# Designing a minibinder against the chaperone NapD

Tyr37 of NapD, a chaperone from Motilimonas, offers an aromatic ring to pack against and a hydroxyl for hydrogen bonding. It lies on a face of β-strands, with valines and charged residues nearby. The starting binder, 64 residues long, lays its second and third helices across this face.

Target sequence: MSEVKEVHISSLVVYTSVEHVAAVAQAIEAMPEAEIYARDDQGKLVVVIENEGKKHILNTVETINQLDHVLNTSLVYHQVEELVSQCEEAQ

Starting binder: SDIEDLIKEFNKLYEEFAKKKPGDERKIRMFSILLQQIKKQKDEEKAIDILAVVIDAMKALIAQ

All structures and outcomes here are computed predictions, untested by experiment. Each trial mutates the running best, initially the starting binder, and is compared with it.

## Trial 1: phenylalanine in place of Arg29, leucine in place of Met30, phenylalanine in place of Ile38

Problem: Are these mutations predicted to improve binding, or are they a liability?

Solution: A large liability. In the binder's second helix, Arg29 forms a salt bridge with target Glu81, Met30 rests on target Tyr37, and Ile38 grazes target Val76. The variant has no reliable modelled placement, so no single mutation can be blamed.

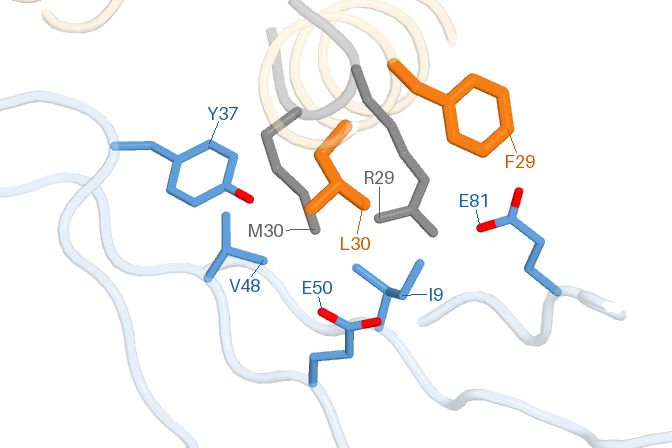
Leucine in place of Met30 and phenylalanine in place of Arg29 (old side chains gray, new orange), near target Tyr37 and Glu81 (blue). In every panel, a dashed line is a polar contact in that particular model; the text counts only contacts that most of the models share.

## Trial 2: histidine in place of Gln37

Problem: Is this variant expected to keep, gain or lose binding?

Solution: Likely to gain it. The binder's Gln37, in the second helix, hydrogen-bonds to target Ser11 and Gln79 and to the backbone of Ile9 and Ser11. Histidine gives up the backbone bonds but keeps the others, and extends packing from target Tyr77 to Ile9, Ser11 and Gln79. A flat, polar ring probably suits this mixed surface. His37 joins the running best.

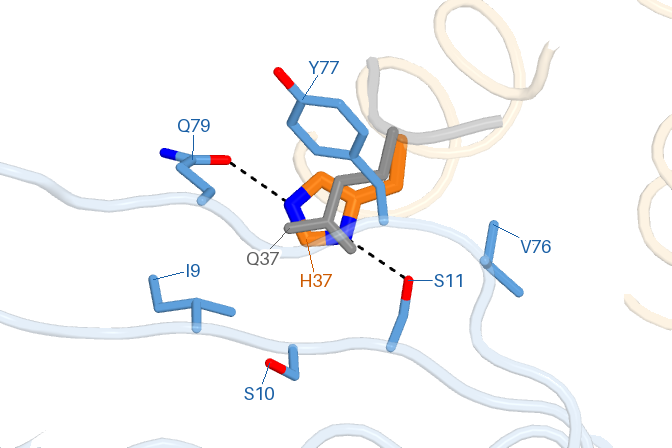
Histidine in place of Gln37, with target Ile9, Ser11, Tyr77 and Gln79.

## Trial 3: phenylalanine in place of Val54

Problem: How does this mutation rate for predicted binding?

Solution: Very harmful, most likely. The binder's Val54, in the third helix, packs against target Val46. Phenylalanine also reaches target Val76, but the binder shifts, and its Leu34 leaves target Tyr37 and Val46. The ring seems too bulky here.

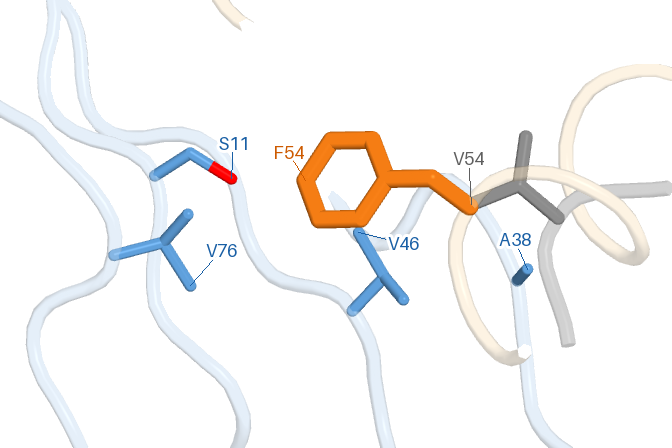
Phenylalanine in place of Val54, with target Val46 and Val76.

## Trial 4: lysine in place of Glu25, threonine in place of Gln41, leucine in place of Val53

Problem: Is this variant predicted to bind more tightly or more loosely?

Solution: Neither; expected affinity is about the same. Binder position 25 makes no lasting contact either way. In the loop, Thr41 loses glutamine's hydrogen bond to the backbone of target Val76. In the third helix, Leu53 trades target Ala38 and Arg39 for Lys44. Small effects may cancel, and the running best stands.

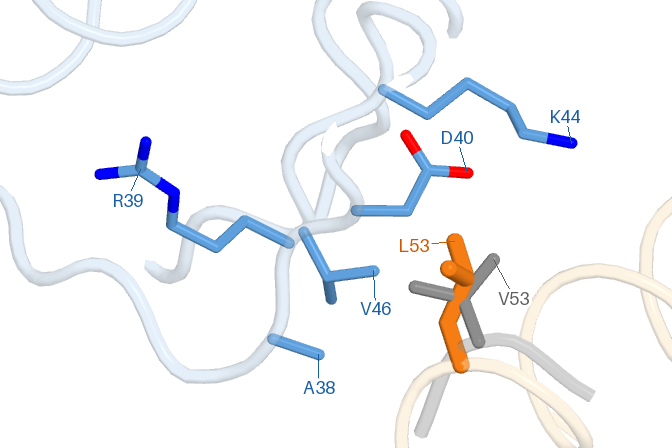
Leucine in place of Val53, with target Ala38, Arg39, Asp40, Lys44 and Val46.

## Trial 5: threonine in place of Met30

Problem: Does this mutation render the binder less effective in the prediction?

Solution: Yes, much less. The binder's Met30 spans target Tyr37 and Val48. Threonine adds a hydrogen bond to Tyr37 but misses Val48, and binder Leu34 loses Tyr37. Long, nonpolar reach appears to matter more than the new bond.

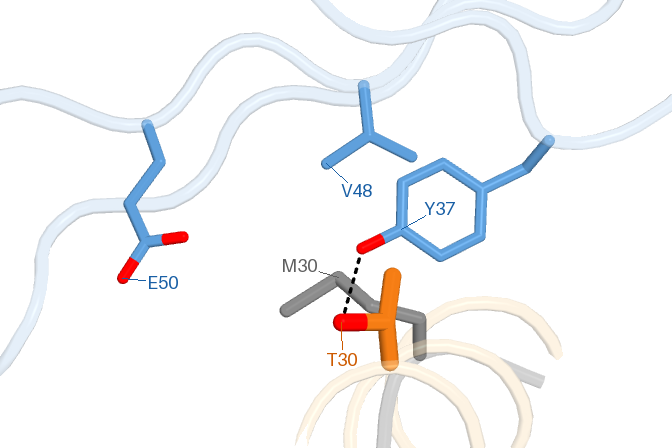
Threonine in place of Met30, with target Tyr37 and Val48.

## Trial 6: leucine in place of Arg26, phenylalanine in place of Leu34, valine in place of Lys46

Problem: Are these mutations expected to favour binding or disfavour it?

Solution: They disfavour it. The binder's Leu26 cannot form arginine's salt bridges with target Glu35 and Glu50. Its Phe34 misses target Val48, and its Val46 loses lysine's hydrogen bonds to target Ser74 and the Leu75 backbone. Any of these losses could contribute.

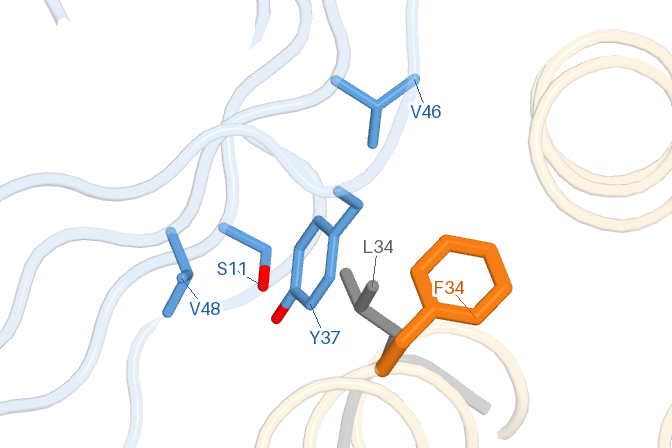
Phenylalanine in place of Leu34, with target Tyr37, Val46 and Val48.

## Trial 7: tyrosine in place of Ile50

Problem: Does this mutation improve predicted binding, or is it a liability?

Solution: It's a liability. The binder's Ile50, in the third helix, sits on target Val13 and Val76. Tyrosine adds target Ser11 and Val46, but binder Lys46 loses its hydrogen bonds and Leu34 leaves target Tyr37. The large ring probably unsettles neighbouring contacts.

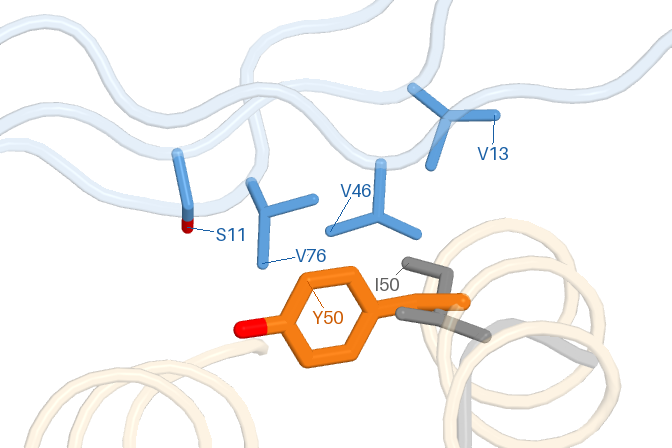
Tyrosine in place of Ile50, with target Ser11, Val13, Val46 and Val76.

## Trial 8: tyrosine in place of Lys40

Problem: Should this variant be expected to keep, gain or lose binding?

Solution: Likely to lose a great deal. At the end of the binder's second helix, lysine and tyrosine both lie against target Tyr77. The contacts leave the drop unexplained.

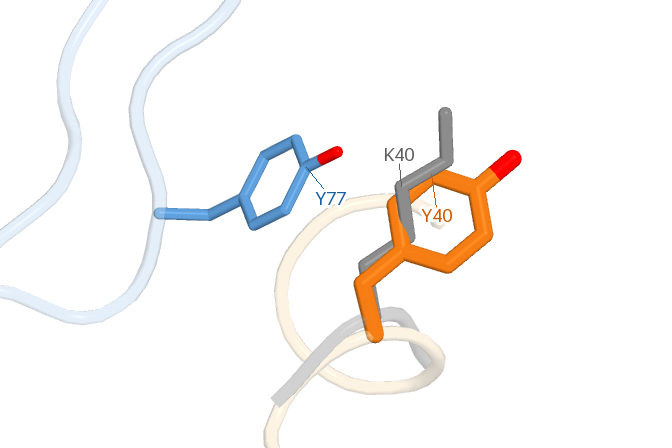
Tyrosine in place of Lys40, with target Tyr77.

## Trial 9: tyrosine in place of Phe31, valine in place of Ile50, leucine in place of Val53

Problem: How do these mutations rate for predicted binding?

Solution: Beneficial, most likely. The binder's Phe31 only brushes target Tyr37, whereas Tyr31 packs against it and hydrogen-bonds to its backbone. Binder Val50 exchanges target Val13 for Val46, and Leu53 again reaches target Lys44. The added hydroxyl is a plausible contributor, but no mutation is isolated. All three enter the running best.

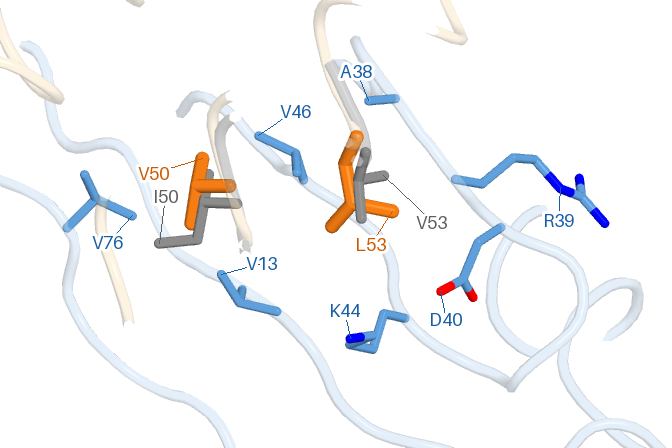
Leucine in place of Val53 and valine in place of Ile50, with target Val13, Asp40, Lys44, Val46 and Val76.

## Trial 10: leucine in place of Lys40, lysine in place of Gln41, valine in place of Leu53

Problem: Is this variant a tighter or a looser binder in the prediction?

Solution: Far looser, with no dependable placement on the target. The mutations remove the binder's Lys40 from target Tyr77, its Gln41 from the backbone of target Leu75 and Val76, and its Leu53 from target Asp40, Lys44 and Val46. Valine served at position 53 earlier, so suspicion leans toward the other two.

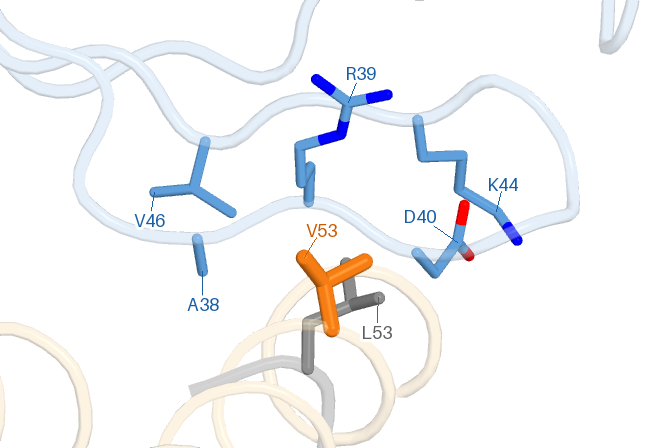
Valine in place of Leu53, with target Asp40, Lys44 and Val46.

## Trial 11: glutamine in place of His37

Problem: Is this mutation predicted to make the binder less effective?

Solution: Yes, less effective. Glutamine regains the backbone bonds to target Ile9 and Ser11 but loses the ring's packing on them, and binder Tyr31 loses its hydrogen bond. As in trial 2, close fit seems to outweigh extra hydrogen bonding.

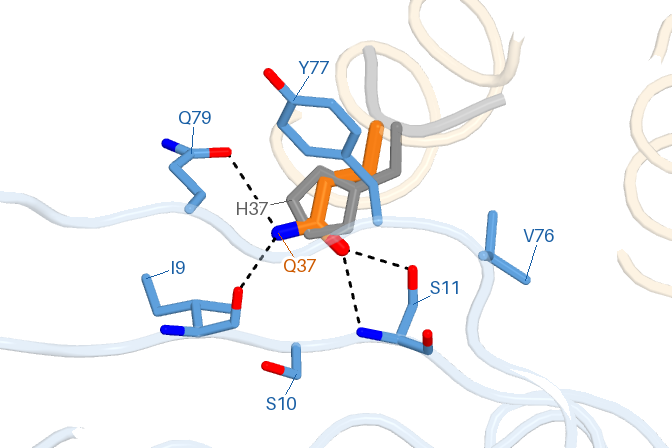
Glutamine in place of His37, with target Ile9, Ser11, Tyr77 and Gln79.

## Trial 12: phenylalanine in place of Leu34, tyrosine in place of Lys40, asparagine in place of Lys46

Problem: Do these mutations favour or disfavour predicted binding?

Solution: They strongly disfavour it. The binder's Phe34 swaps target Tyr37 and Val48 for Val46 and Tyr77. Its Tyr40 finds no stable partner, and its Asn46 bonds to target Tyr15 instead of Ser74 and Leu75. Tyr40 was costly alone and may account for much of this.

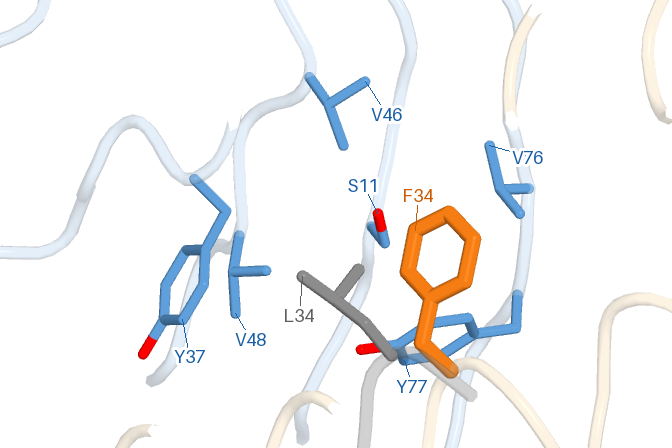
Phenylalanine in place of Leu34, with target Tyr37, Val46, Val48 and Tyr77.

## Trial 13: arginine in place of Ile33

Problem: Is this mutation expected to improve binding, or is it a liability?

Solution: A serious liability. The binder's Ile33, in the second helix, packs against target Ile9. Arginine instead pairs with target Glu81, while binder Arg29 loses its salt bridge to target Glu50 and Leu34 leaves target Val48. The new ion pair apparently cannot repay these losses.

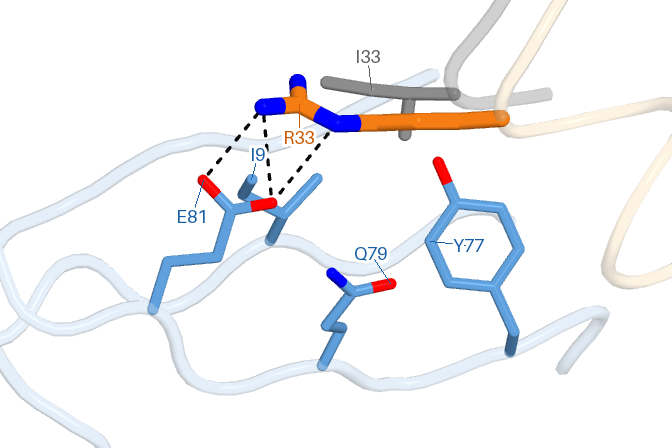
Arginine in place of Ile33, with target Ile9 and Glu81.

## Trial 14: proline in place of Gln36

Problem: Is this variant expected to keep, gain or lose binding?

Solution: Likely to lose it heavily, and no credible complex emerges. The binder's Gln36 only skims target Gln79, but proline lacks the backbone hydrogen a helix needs and probably distorts the second helix beside His37.

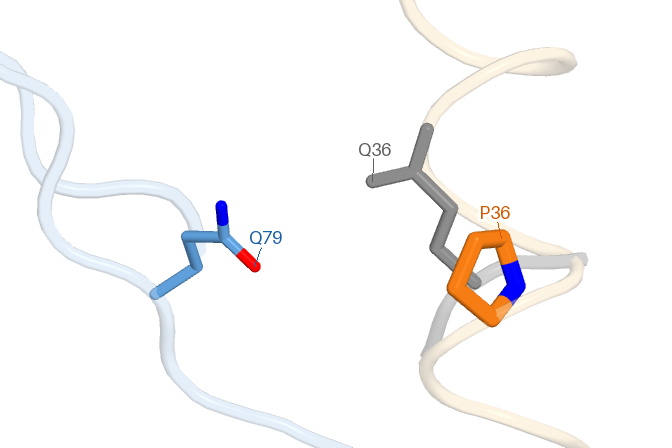
Proline in place of Gln36, with target Gln79.

## Trial 15: glutamate in place of Met30

Problem: How does this mutation rate for predicted binding?

Solution: Very harmful, most likely. Glutamate still touches target Tyr37 but loses Val48 and brings negative charge close to target Glu50, whose salt bridge with binder Arg26 disappears. Repulsion probably compounds the loss of nonpolar packing seen with threonine.

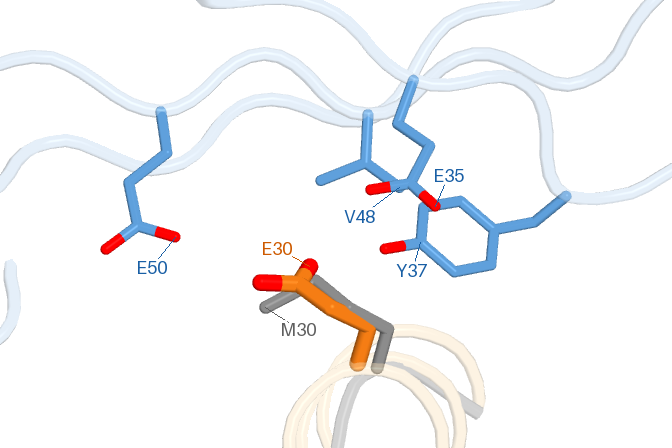
Glutamate in place of Met30, with target Tyr37, Val48 and Glu50.

## Trial 16: leucine in place of Ala57

Problem: Is this variant predicted to bind more tightly or more loosely?

Solution: Much more loosely. The binder's Ala57, late in the third helix, meets target Ala38. Leucine keeps that contact and adds target Tyr37. Its branched shape may fit awkwardly, though the contacts show no clear cause.

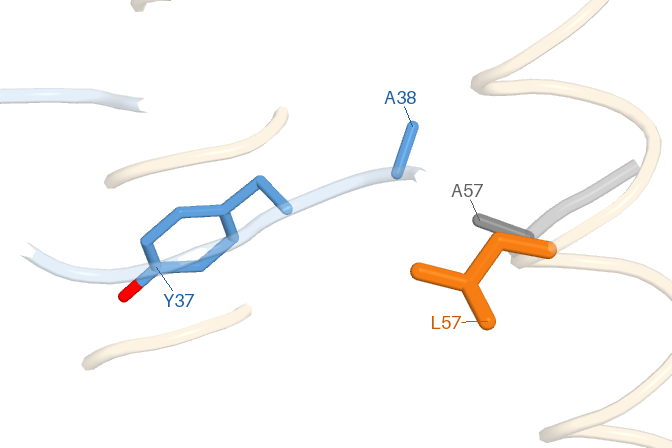
Leucine in place of Ala57, with target Tyr37 and Ala38.

## Trial 17: glutamine in place of Ala57

Problem: Does this mutation render the binder less effective in the prediction?

Solution: No; about equally effective. Like alanine, glutamine packs against target Ala38 alone, so size by itself seems not to explain leucine's result. The running best keeps Ala57.

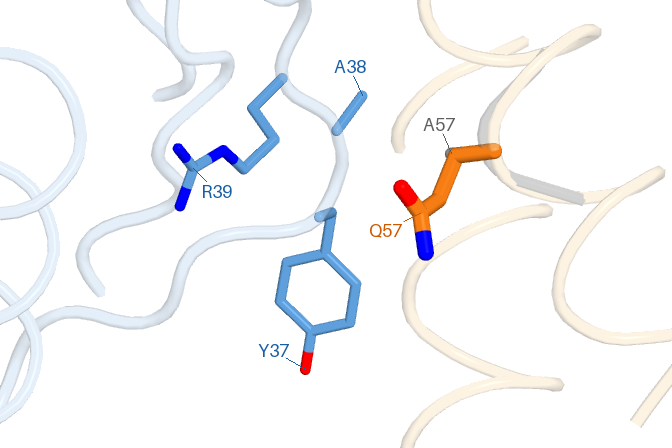
Glutamine in place of Ala57, with target Tyr37, Ala38 and Arg39.

## Trial 18: phenylalanine in place of Ile38, arginine in place of Lys46, isoleucine in place of Val54

Problem: Are these mutations expected to favour binding or disfavour it?

Solution: They disfavour it sharply. The binder's Phe38 presses on target Val76, its Arg46 keeps target Ser74 but loses the Leu75 backbone, and position 54 still only grazes target Ala38. The binder shifts, pulling its Ile33 off target Ile9 and its Leu34 off target Tyr37. Added bulk may be responsible, though no mutation is isolated.

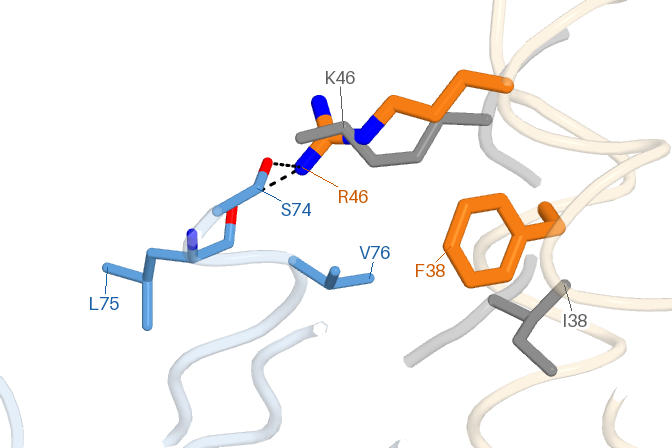
Arginine in place of Lys46 and phenylalanine in place of Ile38, with target Ser74, Leu75 and Val76.

## What this target wants

The best design comes from trial 9 and carries Tyr31, His37, Val50 and Leu53. It is predicted to bind far better than the starting binder, with a confidently modelled interface.

Final binder: SDIEDLIKEFNKLYEEFAKKKPGDERKIRMYSILLQHIKKQKDEEKAIDVLALVIDAMKALIAQ

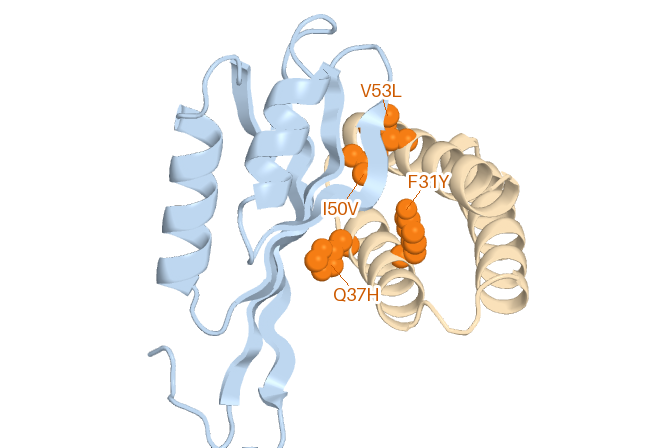
The final complex, with the target pale blue, the binder pale orange and side chains that differ from the start as orange spheres.

The predictions favour nonpolar packing at the centre: binder Met30 and Leu34 on target Tyr37 and Val48, Ile33 on target Ile9, and the aliphatic Val50 and Leu53 around target Val46. Polar rings suit the flanks, with binder His37 by target Ser11 and Gln79 and, less certainly, Tyr31 on target Tyr37.

At the rim, the favoured design sets arginines 26 and 29 against the target's acidic Glu35 and Glu50 patch, Lys40 against target Tyr77, and the hydrogen-bond donors Gln41 and Lys46 along the target strand from Ser74 to Val76. Binder position 57 accepts alanine or glutamine.

The predictions argue against aromatic rings at binder positions 40, 50 and 54, short polar or acidic side chains at 30, arginine at 33, leucine at 57 and proline within the second helix. They seldom reward a new contact that displaces existing ones.